A leucine at the end of a helix, ringed by hydrophobic side chains from the binder, was the landmark of this site on a TetR/AcrR family transcriptional regulator from Rhodobacterales. Near it lay a pair of lysines and an aromatic patch. The binder was a helical minibinder of 66 residues.

Target sequence: MQDDTPTRDRLVTTAATLFRRQGYHATGLAEILAEAGVPKGSLYHHFPDGKAGLAMAAADWTAAFLIRIIDDAFQPAPGYREGMAHYCNKLAKLFQLTDAANTCPISALLFDGPESDAFRGHADHVFQRLIDAVAGHAQRLGLPPDEAVAQAETLLIAVEGAWTLARARRDAAVLRSLPARLLPG

Starting binder sequence: MTKEQREFAQFLIDFARSEDVDKSDMFIFMKVFKMKFGAISREDLEEYKEILKERLGKEVVESAEI

Co-folded model of the target and the binder:
């Protein structure tokens, strides 16, 4: 079967869902295939590296999703602070709509996922894509380049921590509170 | 659509009515549905979109399909 993008998309989104819900090591390929409704041959056609390749693709899928949220939050904003508030509010909505969704599945997969330098390097690249997206908007909105990068890194760090605390507390307000904490005034 | 999918669609509709939701939030709704149900058929996805259009408004849902 030639490149079947809907089948590939089903595999990736199913894997991402299962990895987030129950962890990488607890999720088997047979389970992913059954849930996605996909034959084994199609899996190895799209992902010769099997489960590790799926983890890479799940990270990429999540990165694209989060970058779209970043863009939607910052594009209409009159300034960086307002864009950050929009973004944190959208993440809070995402948190409320999902039980265990991580803002970045890379953090989840780094704790329970492929233990390889290739995956670690890919995860670093995915984090950098998120930082670059925020920093690009910060620069466009008037922050000097060094400050834009520093603000973007600070926001990524804060969001990862806030998501963890919001999960422990079952309270999306932790995410909504970030703009006031990060840019008082 | 399955019973679970319909129940989740209703949950999303209730959320959209109770919260300050703008049209760019519809992208989040589309992705969250796919995140929860991994493998969704084209037919089921279109049924989900039609339910959202009927309950939340055609213009709001269509603006998110970029």
């Amino acid at each position: 079967m030639q490149d079947d993008t809907p089948t590939r998309d089903r595999l990736v989104t199913t894997a991402a869902t299962l990895f987030r819900r129950q962890g990488y090591h607890a999720t088997g390929l047979a389970e992913i295939l059954a849930e996605a409704g996909v034959p084994k041959g199609s899996l190895y056609h799209h992902f010769p590296d099997g489960k590790a390749g799926l983890a890479m693709a799940a990270a990429d899928w999540t990165a694209a999703f989060l970058i779209r949220i970043i863009d939607d939050a910052f594009q209409p904003a009159p300034g960086y602070r307002e864009g950050m508030a929009h973004y944190c509010n959208k993440l809070a909505k995402l948190f409320q709509l999902t039980d265990a969704a991580n803002t970045c599945p890379i953090s989840a997969l780094l704790f329970d996922g492929p233990e390889s330098d290739a995956f670690r390097g890919h995860a670093d690249h995915v984090f950098q894509r998120l930082i670059d997206a925020v920093a690009g908007h910060a620069q466009r909105l008037g922050l000097p380049p060094d400050e834009a990068v520093a603000q973007a890194e600070t926001l990524l760090i804060a969001v990862e921590g806030a998501w963890t605390l919001a999960r422990a507390r079952r309270d999306a307000a932790v995410l909504r509170s970030l703009p006031a904490r990060l840019l008082p005034g | 659509m399955t019973k679970e999918q319909r129940e989740f669609a209703q949950f999303l509709i209730d959320f959209a009515r109770s919260e300050d939701v703008d049209k760019s939030d519809m992208f989040i709704f589309m992705k969250v549905f796919k995140m929860k149900f991994g493998a969704i058929s084209r037919e089921d996805l279109e049924e989900y979109k039609e339910i959202l259009k009927e309950r939340l408004g055609k213009e709001v849902v269509e603006s998110a399909e970029i």

At the start, binder F11, L12 and F15 in helix 1 joined F29 and V32 in helix 2 around target L97. Helix 2 also ran past the target's lysines, K90 and K93, and its aromatics, W61 and F65. All structures and binding effects described here were predicted by computation, and none is an experimental finding. Each step edited the incumbent, the best binder so far, and was compared with it.

## Step 1: I40A

I40A was computed to be favorable and was carried forward. In the loop after helix 2, the isoleucine had made no lasting target contact, while alanine just grazed target R10. Nearby, the backbone of binder G38 gained hydrogen bonds to target T14 and T17, and binder K34 settled against target W61, although binder L12 eased off target L97. The smaller side chain may have let the loop lie closer to the target.

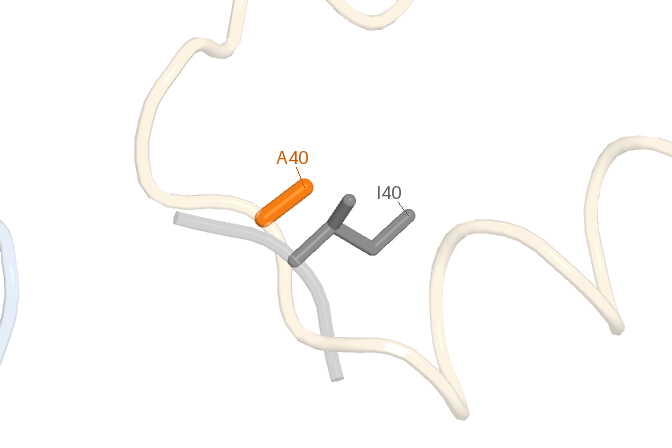
I40A, with the old side chain gray and the new one orange; target residues, blue in close-ups, were too distant to draw here. Throughout, dashed lines are the polar contacts of just the one model drawn; the description keeps to bonds found in a majority of the models.

## Step 2: V60L

V60L left computed binding about the same, and the incumbent stood. Neither side chain at this helix 4 position engaged the target steadily. Elsewhere, binder L12 and M35 gained packing against target L97 and R20, respectively, while binder A64 lost a backbone hydrogen bond to target R68. These shifts may have offset one another.

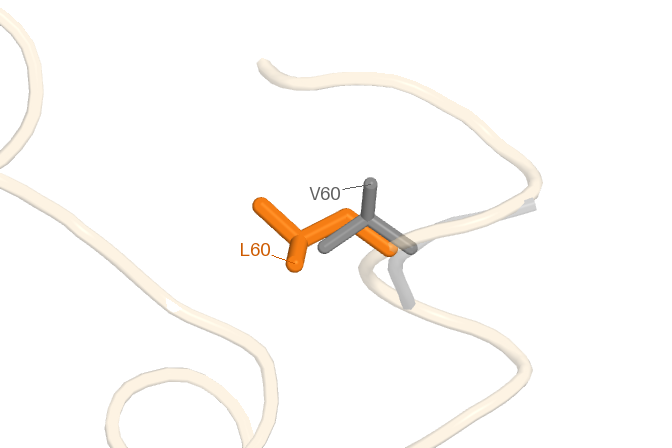
V60L, with no target residue near enough to draw.

## Step 3: D25Y

With D25Y, computed binding went down sharply. The aspartate in helix 2 had formed salt bridges with target K90 and K93, whereas the tyrosine variant could not be placed reliably on the target. A bulky, neutral ring was probably a poor substitute for a compact negative charge beside these lysines.

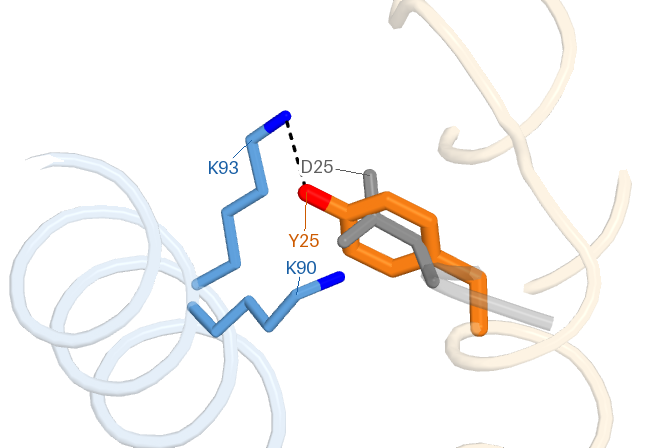
D25Y beside target K90 and K93.

## Step 4: F37Y and R42M

Together, F37Y and R42M were computed to be strongly unfavorable. Binder F37, in a loop, had brushed target T17, but tyrosine kept no stable contact; position 42 in helix 3 had none before or after. Binder K34 lost its packing with target W61, binder M35 left target F65, and binder G38 lost its hydrogen bond to target T13, although binder L12 regained target L97. The end of helix 2 seemed to have loosened, but neither edit could be blamed alone.

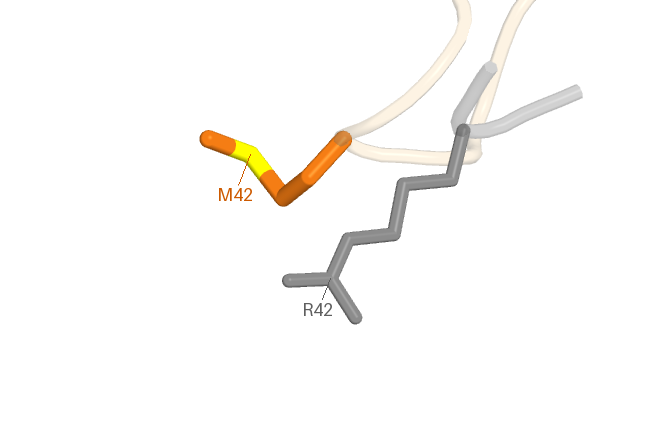
R42M, with the old binder laid onto the new pose and no target residue within drawing range.

## Step 5: I28T

Computed binding went down with I28T. The isoleucine in helix 2 had rested against target I69 and K90, whereas threonine only skimmed target F65, I69, L94 and L97. A shorter, polar side chain probably filled this largely hydrophobic space less well.

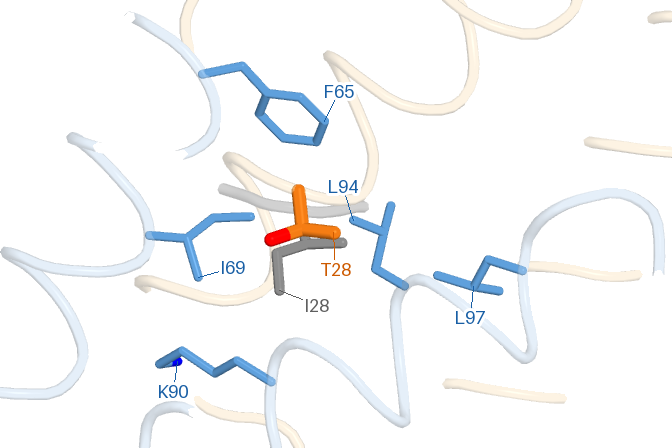
I28T among target F65, I69, K90, L94 and L97.

## Step 6: F27N and Y48L

Computed binding went up with F27N and Y48L, and both entered the incumbent. In helix 2, binder F27 had lain against target F65, R68 and I69; asparagine made only light contact with target F65, R68 and D72. Position 48 in helix 3 held no steady target contact in either form. Target R68 exchanged its hydrogen bond to the backbone of binder A64 for a salt bridge with binder E65. That charge pair may have outweighed the lost aromatic packing, though the contributions of the two edits were not separated.

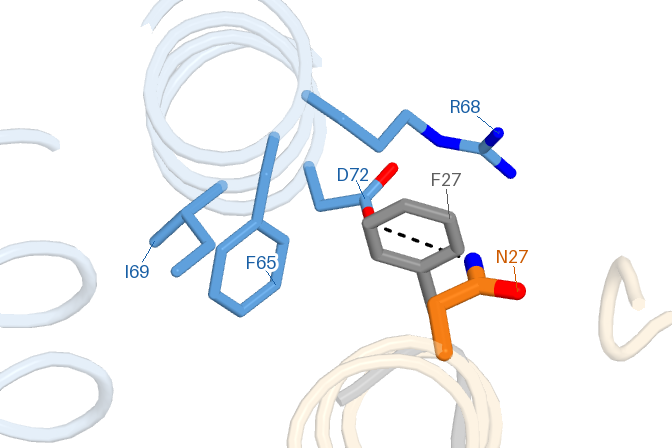
F27N with target F65, R68, I69 and D72.

## Step 7: K31I and K36H

The pair K31I and K36H was computed to be highly unfavorable. In helix 2 of the incumbent, K31 had leaned on target F65, and K36 had grazed target T17, R20 and R21. The variant yielded no trustworthy bound arrangement, and this step alone could not apportion the loss.

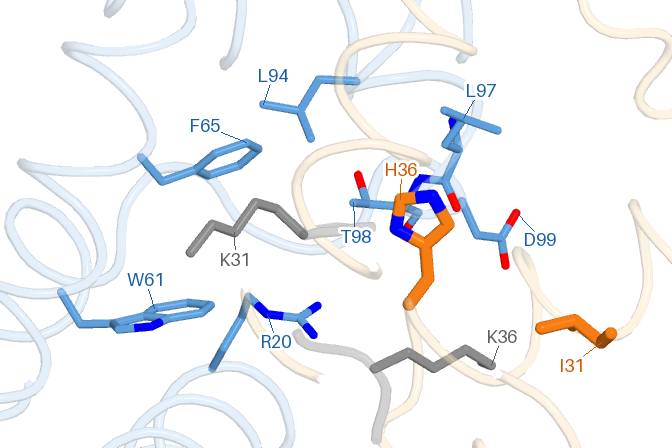
K36H and K31I laid onto the earlier design's pose, with target R20, W61, F65, L94, L97, T98 and D99.

## Step 8: V60L

V60L, now made alongside N27 and L48, was computed to be favorable and was kept. Position 60 still had no persistent target contact, so the contacts did not explain the gain. Leucine generally suits helices better than valine, but given the neutral result in step 2, any such benefit may have depended on the surrounding sequence.

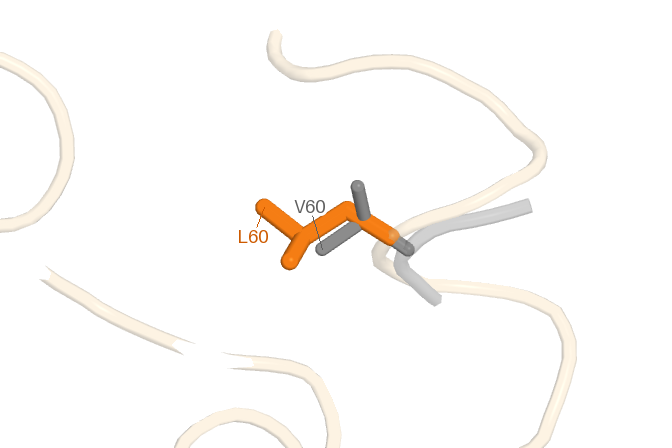
V60L, with no target residue close enough to appear.

## Step 9: E19L

E19L sent computed binding steeply down. The glutamate, in the loop before helix 2, had touched target Q96 and R176 only lightly, yet the leucine variant had no dependable placement. Those faint contacts hardly explained so large a loss, though an acid may have suited these polar and basic neighbors better than a hydrocarbon.

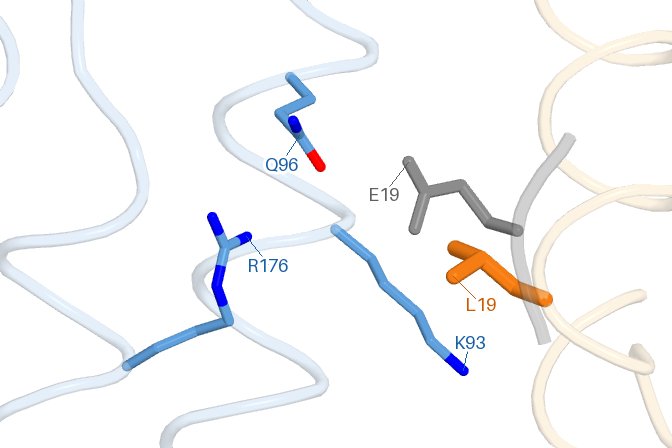
E19L near target K93, Q96 and R176.

## Step 10: D25N and K34A

Combining D25N with K34A was computed to be very unfavorable. Binder D25 had bridged target K90 and K93, and binder K34 had lain against target T13 and W61; how the variant sat was uncertain. Asparagine preserves the size of aspartate but not its charge, so lost salt bridges would fit both this result and D25Y. Shortening K34 may also have contributed.

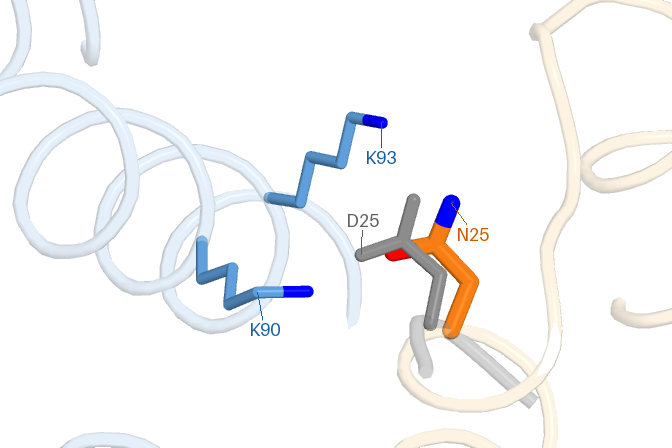
D25N beside target K90 and K93.

## Step 11: K31I

With K31I alone, computed binding went far down. Lysine had rested on target F65, but with isoleucine no convincing complex emerged, so this edit could have sufficed for the loss in step 7. Lysine can lay its flexible chain across a ring while keeping its charge in water, an arrangement that branched isoleucine presumably could not reproduce.

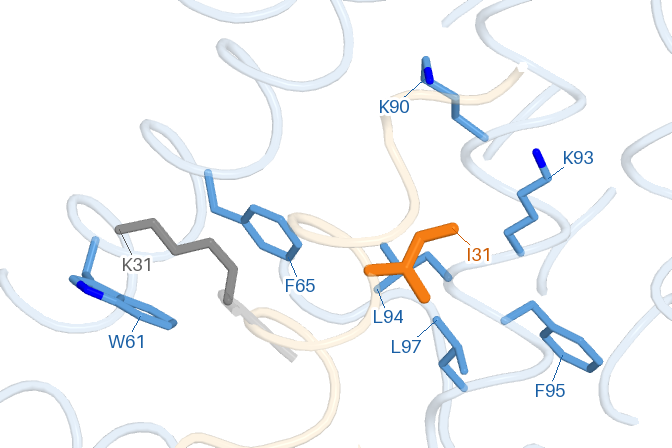
K31I laid onto the earlier design's pose, with target W61, F65, K90, K93, L94, F95 and L97.

## Step 12: F11R and K31L

F11R with K31L was computed to be strongly unfavorable. Binder F11 had covered target L97 and binder K31 had met target F65, while the variant's position could not be settled. Arginine may have been a poor partner for the target's leucine, and position 31 may again have missed its lysine, but neither edit was tested alone.

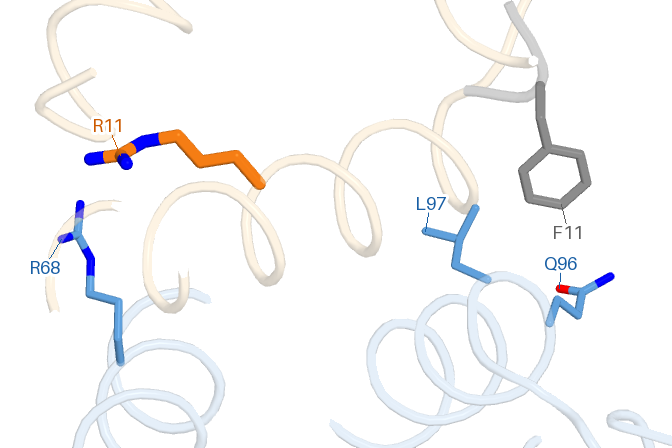
F11R laid onto the earlier design's pose, with target R68, Q96 and L97.

## Step 13: V21E

After V21E, computed binding went down by a wide margin. This loop valine had only brushed target K93, and glutamate found no stable partner despite the lysines nearby. The neighboring binder D20 lost its backbone hydrogen bond to target K93, suggesting that valine had helped hold the loop in shape.

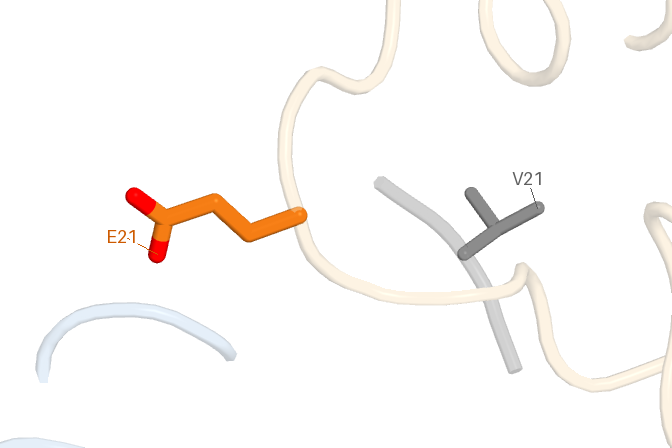
V21E, with the old binder laid onto the new pose and no target residue near enough to show.

## Step 14: L12A

L12A was computed to be unfavorable. Both side chains at this helix 1 position made only glancing contact with target L97, and binder I28 even gained packing against target L94. The contacts left the decline unexplained; leucine may have supported the binder's own fold.

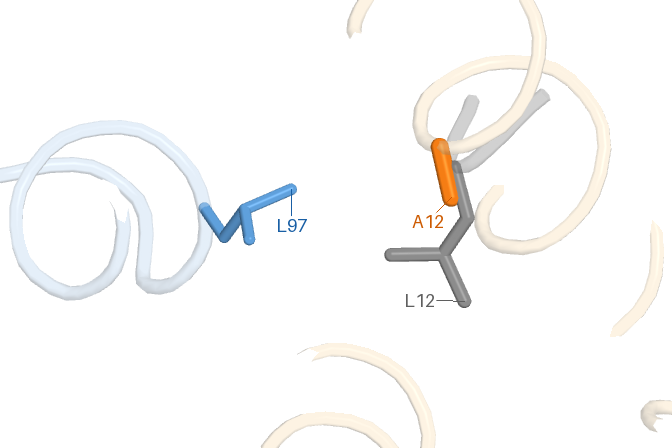
L12A near target L97.

## Step 15: F15I and K34L

When F15I and K34L were made together, computed binding went down. Binder F15 had spanned target K93, Q96 and L97, of which isoleucine retained only L97. Binder L34 kept the lysine's contacts with target T13 and W61 and added a backbone hydrogen bond to target T17. Binder E19 also gained a hydrogen bond to target Q96, and binder I28 reached target L94. Losing the broad ring was a plausible cause of the decline, though it was not isolated.

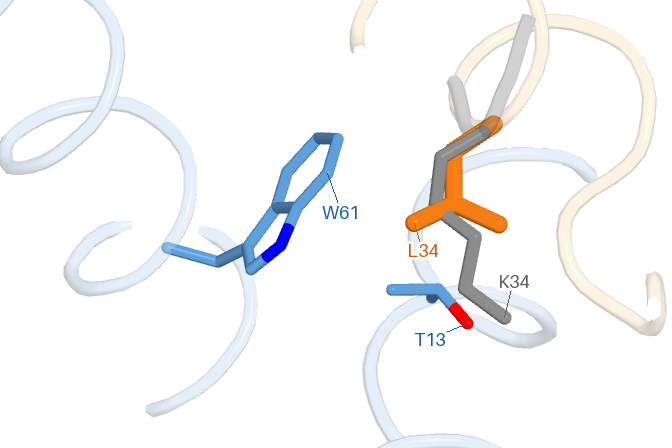
K34L with target T13 and W61.

## The resulting design

The best design carried F27N, I40A, Y48L and V60L. Its computed binding was far above that of the start, and its interface was predicted with confidence.

Final binder sequence: MTKEQREFAQFLIDFARSEDVDKSDMNIFMKVFKMKFGAASREDLEELKEILKERLGKELVESAEI

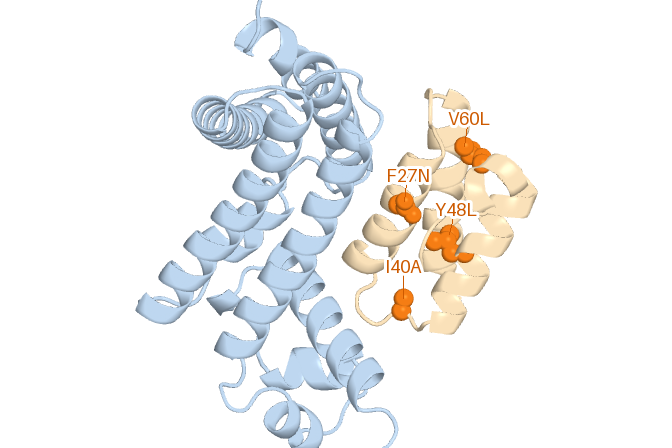
The whole final complex, with the target pale blue, the binder pale orange and the side chains that differ from the start as orange spheres.

The predictions favored a binder that surrounded target L97 with hydrophobic side chains, here F11, F15, F29 and V32, and set the nonpolar I28 against target I69. Target K90 and K93 were best met by a compact acid at binder position 25, supported by binder D22, S24 and the backbone of D20. At the aromatic patch, the long, flexible binder residues K31, K34 and M35 lay across target F65 and W61. Beyond them, a small residue at binder position 40 accompanied backbone hydrogen bonds to target T13, T14 and T17, while binder E65 supplied a countercharge for target R68.

The predictions disfavored removing the binder's acid at 25, making 28 smaller and polar, or exchanging the lysine at 31 for a branched hydrocarbon. They also favored retaining binder L12, E19 and V21, whose replacements lowered computed binding even though these residues scarcely met the target.